Client: A phenylalanine on one of the target's helices, with a methionine and several lysines nearby, marks the site I'm asking about. The target is small ribosomal subunit protein uS8 from the Parcubacteria group.

Its sequence is: MDPIANFLNKLKMASFTCKESFVFPASRLTLSIAEALVKYGYVKAAGKKGKKGRYIEVTLLYKNKEPKVNNVKRVSLLSKRIYRGAKDMRPVRDGFGTAIISTPKGILSDMEARTQKVGGEVLFEIW

The starting minibinder, 65 residues long, is: SEEERAIRKLLDFINDYAQNNGLSLLTYEEVREKYLRAKEEHKDEGLSPKEIMSAAYDAYVDANQ

Co-folded model of the target and the binder:
Amino acid sequence: MDPIANFLNKLKMASFTCKESFVFPASRLTLSIAEALVKYGYVKAAGKKGKKGRYIEVTLLYKNKEPKVNNVKRVSLLSKRIYRGAKDMRPVRDGFGTAIISTPKGILSDMEARTQKVGGEVLFEIW
Amino acid sequence: SEEERAIRKLLDFINDYAQNNGLSLLTYEEVREKYLRAKEEHKDEGLSPKEIMSAAYDAYVDANQ
């Protein structure tokens, strides 16, 4: 089971169907990813929801009735992890998208990872 | 048609899930049948093709967890 891929599929479906929000089982990993997506402007809000914080709720971001998230591509798989050094970061969608990287300094965008001179595991690309 | 587009998207979503979770991929006809089942189950709710697609996807995921 790949919980990152499952989370990303939920995000993609919610975006395609123009939902206001979706919920997903909470984990430290999925919450950290959702918070990074807020930080980098792909979703509007993310936080714990439900009794005892068993779920996260992610609120989608729309501009001019169009979703901010158009698509997501899972890059690193549990069976084969993909790593990139800071200097090996390539633009996603000619610079209009973002790679989300797991680094020693936390979950960062490709741009921030390059700025902080850290590499890491490329979790997914989003645009 | 809007309905055909929804079924094709559902195929993409289901098979992405199946691949990521080690499940057998579904054919177009199998996915279409799941869509039509969801359409019938929600027939009194006035759902759009996209909403029916979302319901069918959720049912598939629930059945395979």

Consultant: That is the target's Phe16, and the binder meets the surface around it with helices 1 and 3. Every structure and outcome I describe is a computed prediction, not an experimental measurement.

Client: If F13D is made in the binder, does binding suffer?

Consultant: Yes, predicted binding suffers badly. Phe13, on binder helix 1, lies against the target's Lys12 and Met13, and with aspartate there is no reliable docking. A short, charged group probably cannot replace a ring on that greasy surface.

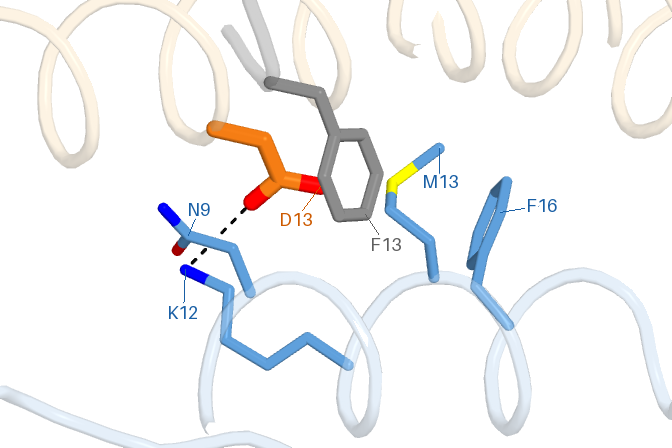
F13D, with the old side chain gray, the new one orange, and target Asn9, Lys12, Met13 and Phe16 blue. Only one of the repeated predictions is pictured each time, with dashes for its possible hydrogen bonds; some don't hold up in repeat predictions, and the text doesn't count them.

Client: Does Q19R/E51D improve binding, or is it a liability?

Consultant: It improves predicted binding and becomes the running best. Binder position 19 makes no lasting target contact either way. On helix 3, Asp51 forms a salt bridge to target Lys19 that Glu51 lacks, while binder Ser54 loses its hydrogen bond to that lysine. The bridge is a plausible cause, though this pair alone cannot assign credit.

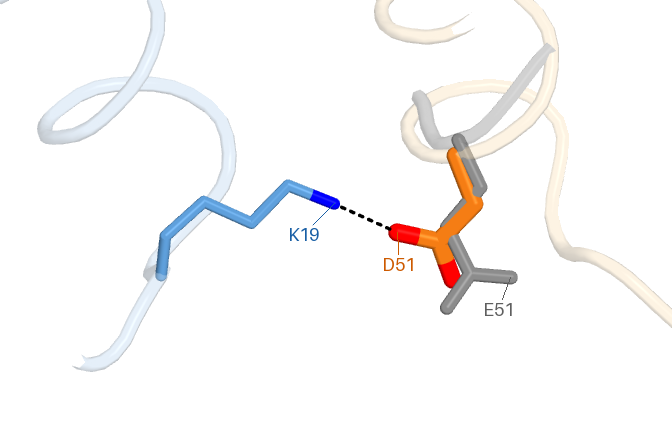
E51D beside target Lys19.

Client: What would you expect K9F to do to binding strength?

Consultant: Probably weaken it. Binder Lys9, on helix 1, rests against target Phe16, and so does the new ring, so the contacts leave the loss unexplained.

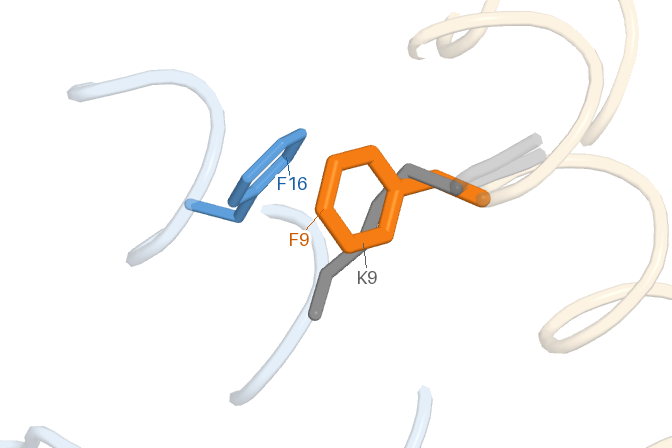
K9F beside target Phe16.

Client: Does D58K reduce affinity for the target?

Consultant: Yes, predicted affinity drops sharply. Asp58, on binder helix 3, forms a salt bridge with target Lys10, and the variant has no dependable placement. Facing one positive charge with another likely turns attraction into repulsion.

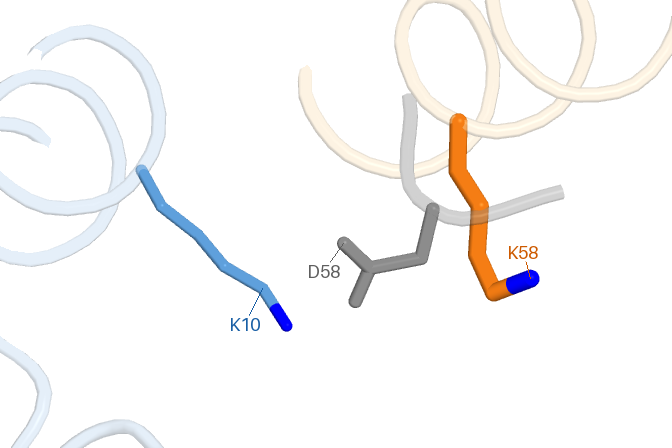
D58K beside target Lys10.

Client: Is the D16Q variant worse at binding than the running best?

Consultant: No, it's predicted to be better, and it carries forward. This helix 1 position trades a salt bridge with target Lys12 for packing against target Asn9. The longer, neutral amide may suit that polar spot better; a salt bridge does not always repay the cost of shedding water.

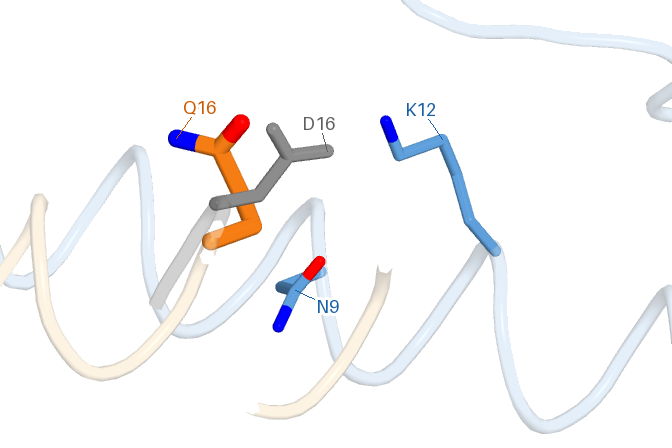
D16Q with target Asn9 and Lys12.

Client: With N20R, is binding tightened or loosened?

Consultant: Greatly loosened, going by the prediction. Asn20, on binder helix 1, touches target Ala5, hydrogen-bonds to target Asn6, and shares a backbone hydrogen bond with target Asp2. Arginine yields no convincing complex, perhaps because it is too long for so close an approach.

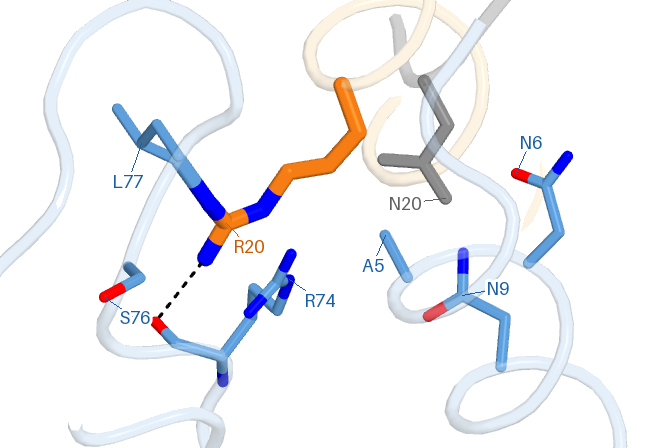
N20R with target Ala5, Asn6, Asn9, Arg74, Ser76 and Leu77.

Client: Would binding suffer with Y17W?

Consultant: Yes, heavily, in the model. Either ring at this helix 1 position leans on target Asn6, but binder Asn20 loses its hydrogen bond to that residue. The bulkier indole may disturb the local fit.

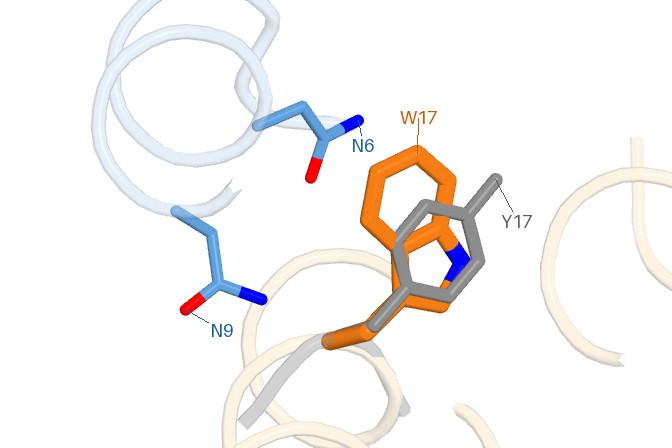
Y17W with target Asn6 and Asn9.

Client: Is D44E an improvement or a liability?

Consultant: Neither; predicted binding is about the same, and the running best stands. Both acids sit in a binder loop without steadily touching the target.

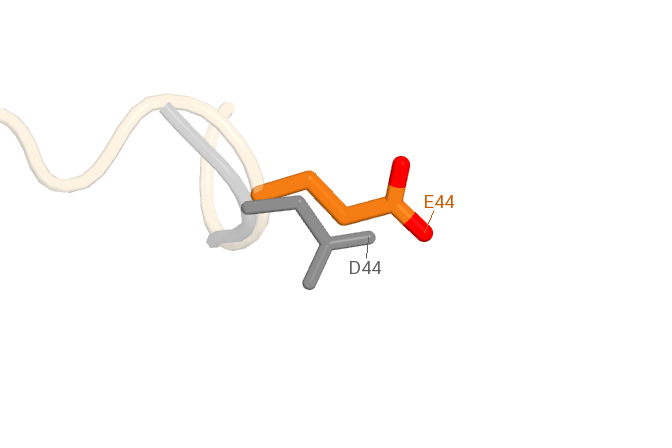
D44E, with no target residue near enough to draw.

Client: What should I expect from D58H?

Consultant: Much weaker predicted binding. The binder no longer settles reliably on the target, presumably because histidine, being mostly neutral, cannot replace aspartate's charge opposite target Lys10.

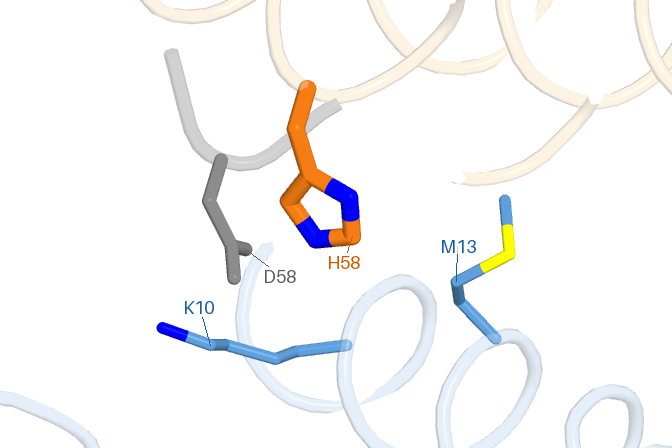
D58H with target Lys10 and Met13.

Client: Does K9I/K34R lower affinity?

Consultant: Yes, it lowers computed affinity. Binder Ile9 still meets target Phe16, and position 34, on helix 2, has no stable contact before or after. Elsewhere, binder Phe13 loses the contact it has with Phe16 in the running best. Hydrogen bonds also vanish from binder Lys50 to Phe16's backbone and from binder Asn20 to target Asn6. The pair alone doesn't show which mutation is responsible.

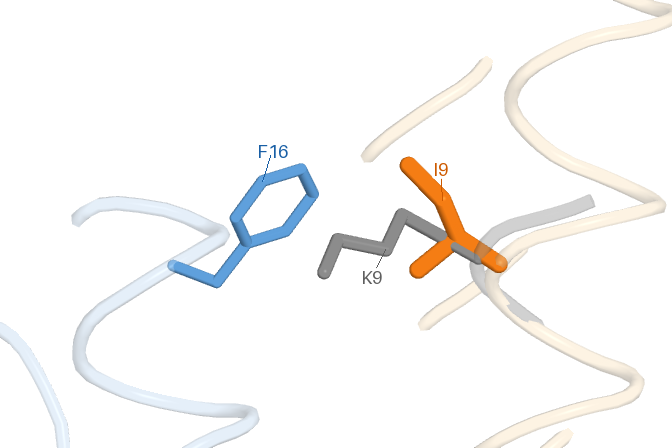
K9I, from the paired variant, beside target Phe16.

Client: Does N20Q/M53Q bind worse than the running best?

Consultant: Yes, far worse by prediction, with no trustworthy bound arrangement. Glutamine lengthens the closely fitted binder Asn20, and on helix 3 it puts a polar amide where Met53 covers target Met13 and Phe16. Either could do the damage.

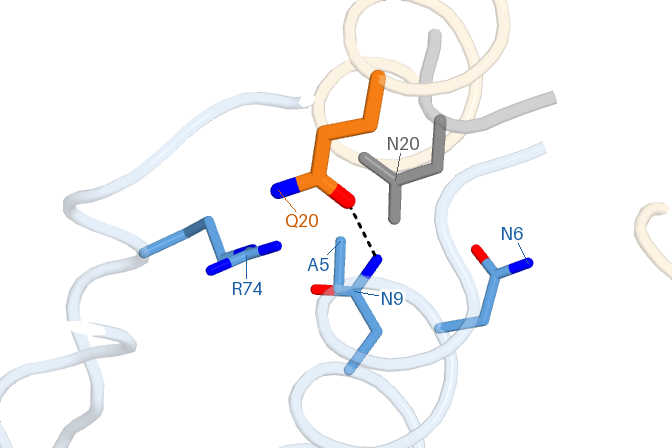
N20Q with target Ala5, Asn6, Asn9 and Arg74.

Client: Does N20E/D58Y tighten binding or loosen it?

Consultant: It loosens modelled binding severely, leaving the docking uncertain. Binder Glu20 may bring unwelcome length and charge near target Asp2 and Ala5, while Tyr58 removes the acid that pairs with target Lys10. Their effects can't be separated here.

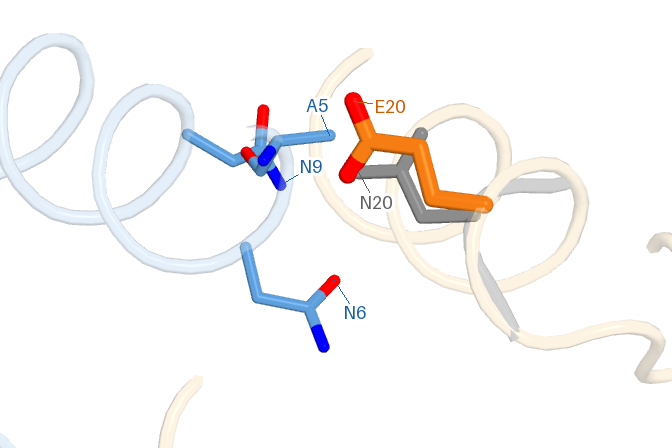
N20E, laid onto the earlier design's pose, with target Ala5, Asn6 and Asn9.

Client: If K9I is made alone, does binding suffer?

Consultant: Yes, it's expected to. Isoleucine keeps touching target Phe16, yet binder Phe13, Asn20 and Lys50 lose the same contacts as in K9I/K34R, so those losses don't require K34R. Since phenylalanine also fares worse here, lysine's flexibility or charge may matter more than hydrophobicity.

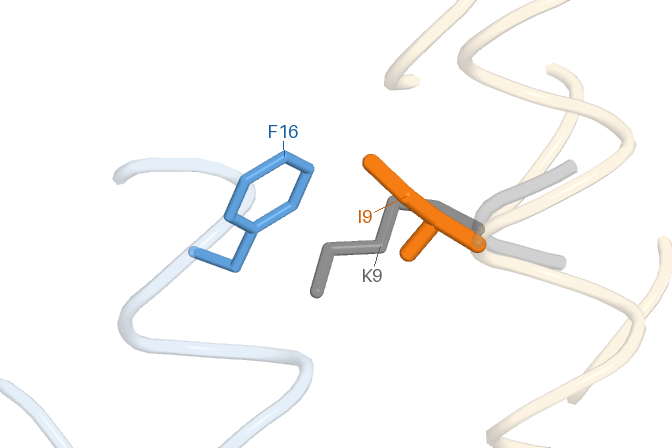
K9I beside target Phe16.

Client: Does going back with D51E help, or is it a liability?

Consultant: It's a large predicted liability. The salt bridge to target Lys19 goes, and binder Ser54 regains its hydrogen bond there, while binder Asn20 loses its bonds to target Asp2 and Asn6. Binder Arg19 stays, so this isolates the value of Asp51. With charge unchanged, the shorter reach seems to be what counts.

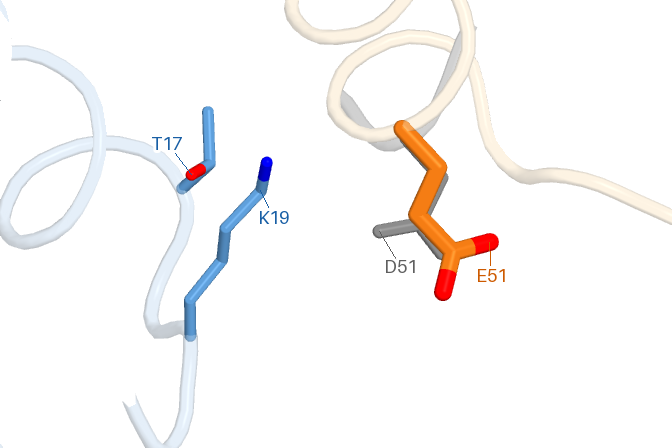
D51E with target Thr17 and Lys19.

Client: What do you expect Y17H to do to binding, if anything?

Consultant: Probably strengthen it, so it becomes the running best. Binder Tyr17 presses against target Asn6, whereas histidine only grazes target Asn6 and Asn9. Lighter contact doesn't itself explain a gain, but given tryptophan's result, a smaller ring may let helix 1 seat more comfortably.

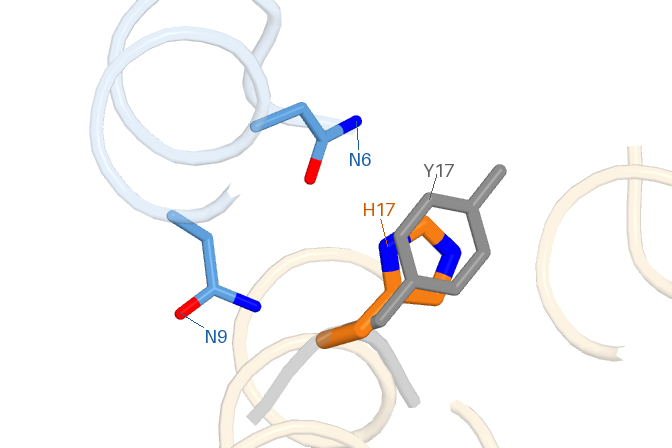
Y17H with target Asn6 and Asn9.

Client: Does N21I reduce affinity?

Consultant: Yes, predicted affinity falls steeply. Asn21, on binder helix 1, hydrogen-bonds to target Asn6; isoleucine cannot, and touches target Met1 instead. The binder also loses Phe13's contact with target Phe16, Asn20's hydrogen bond to the target's Ala5 backbone, and Lys50's contact with target Thr17. That suggests the amide helps align the whole interface.

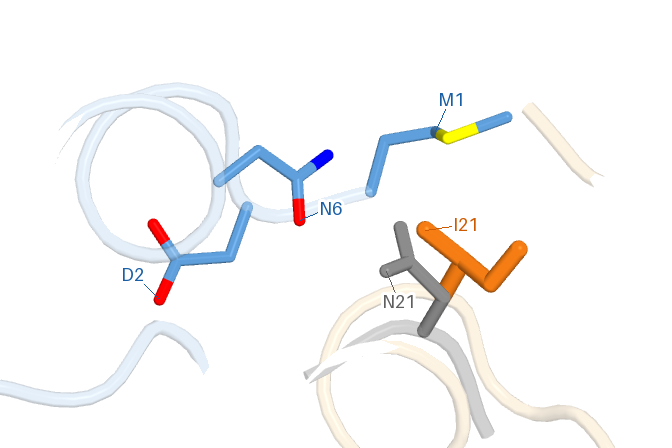
N21I with target Met1, Asp2 and Asn6.

Client: Is E41L/D44E worse at binding than the running best?

Consultant: No, they're predicted to be comparable, and neither mutation is kept. Binder positions 41, on helix 2, and 44, in the loop, have no persistent target contact in either form.

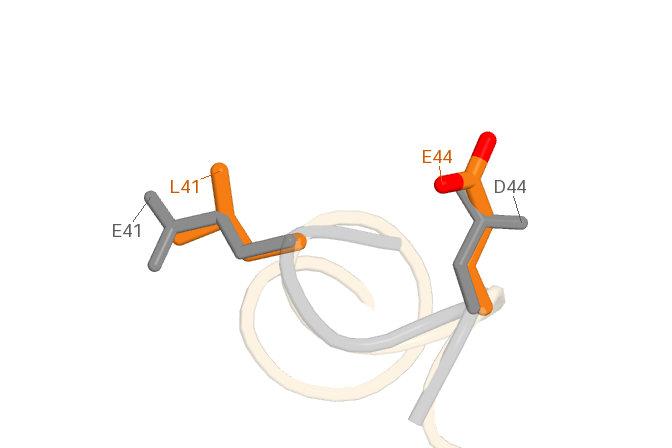
E41L/D44E, with no target residue near enough to draw.

Client: With F13D on the present running best, is binding tightened or loosened?

Consultant: Drastically loosened, the prediction says. Binder Phe13 now nestles against target Lys12, Met13 and Phe16, with a backbone hydrogen bond to target Asn9. Aspartate again gives no credible complex, so the accumulated gains apparently cannot make up for the ring.

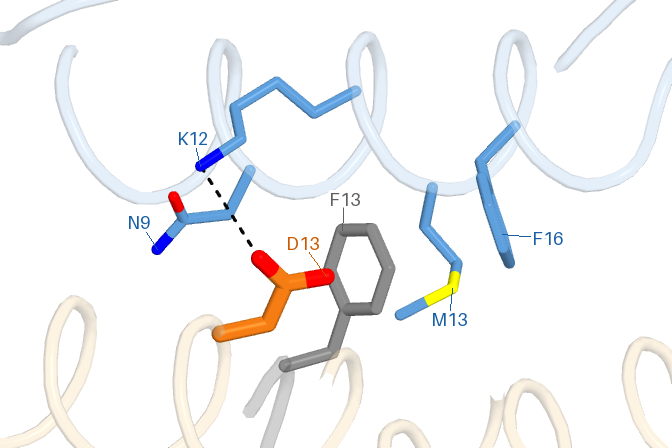
F13D with target Asn9, Lys12, Met13 and Phe16.

Client: Which design is best overall?

Consultant: The one carrying D16Q/Y17H/Q19R/E51D. It is predicted to bind far better than the start, and its interface is modelled with confidence.

Its sequence is: SEEERAIRKLLDFINQHARNNGLSLLTYEEVREKYLRAKEEHKDEGLSPKDIMSAAYDAYVDANQ

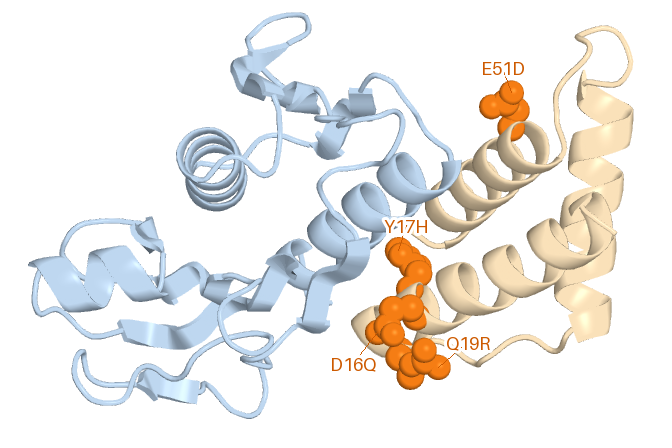
The whole final complex, with the target pale blue, the binder pale orange, and side chains that differ from the start as orange spheres.

Client: So what does this target want from a binder?

Consultant: The predictions favor a nonpolar cover over target Met13 and Phe16, supplied by binder Phe13, Met53 and Tyr57 and flanked by Lys9 and Lys50. Beside it, they favor short acids on helix 3: Asp51 facing target Lys19, and Asp58 facing target Lys10.

Along the target's stretch from Asp2 to Asn9, they favor modest polar side chains on helix 1: Gln16, His17 and the hydrogen-bonding Asn20 and Asn21.

In the binder, they argue against an acid at 13, phenylalanine or isoleucine at 9, a bulkier ring at 17, longer side chains at 20, isoleucine at 21, a longer acid at 51, and losing the negative charge at 58. The mutations at 41 and 44, off the interface, make little predicted difference.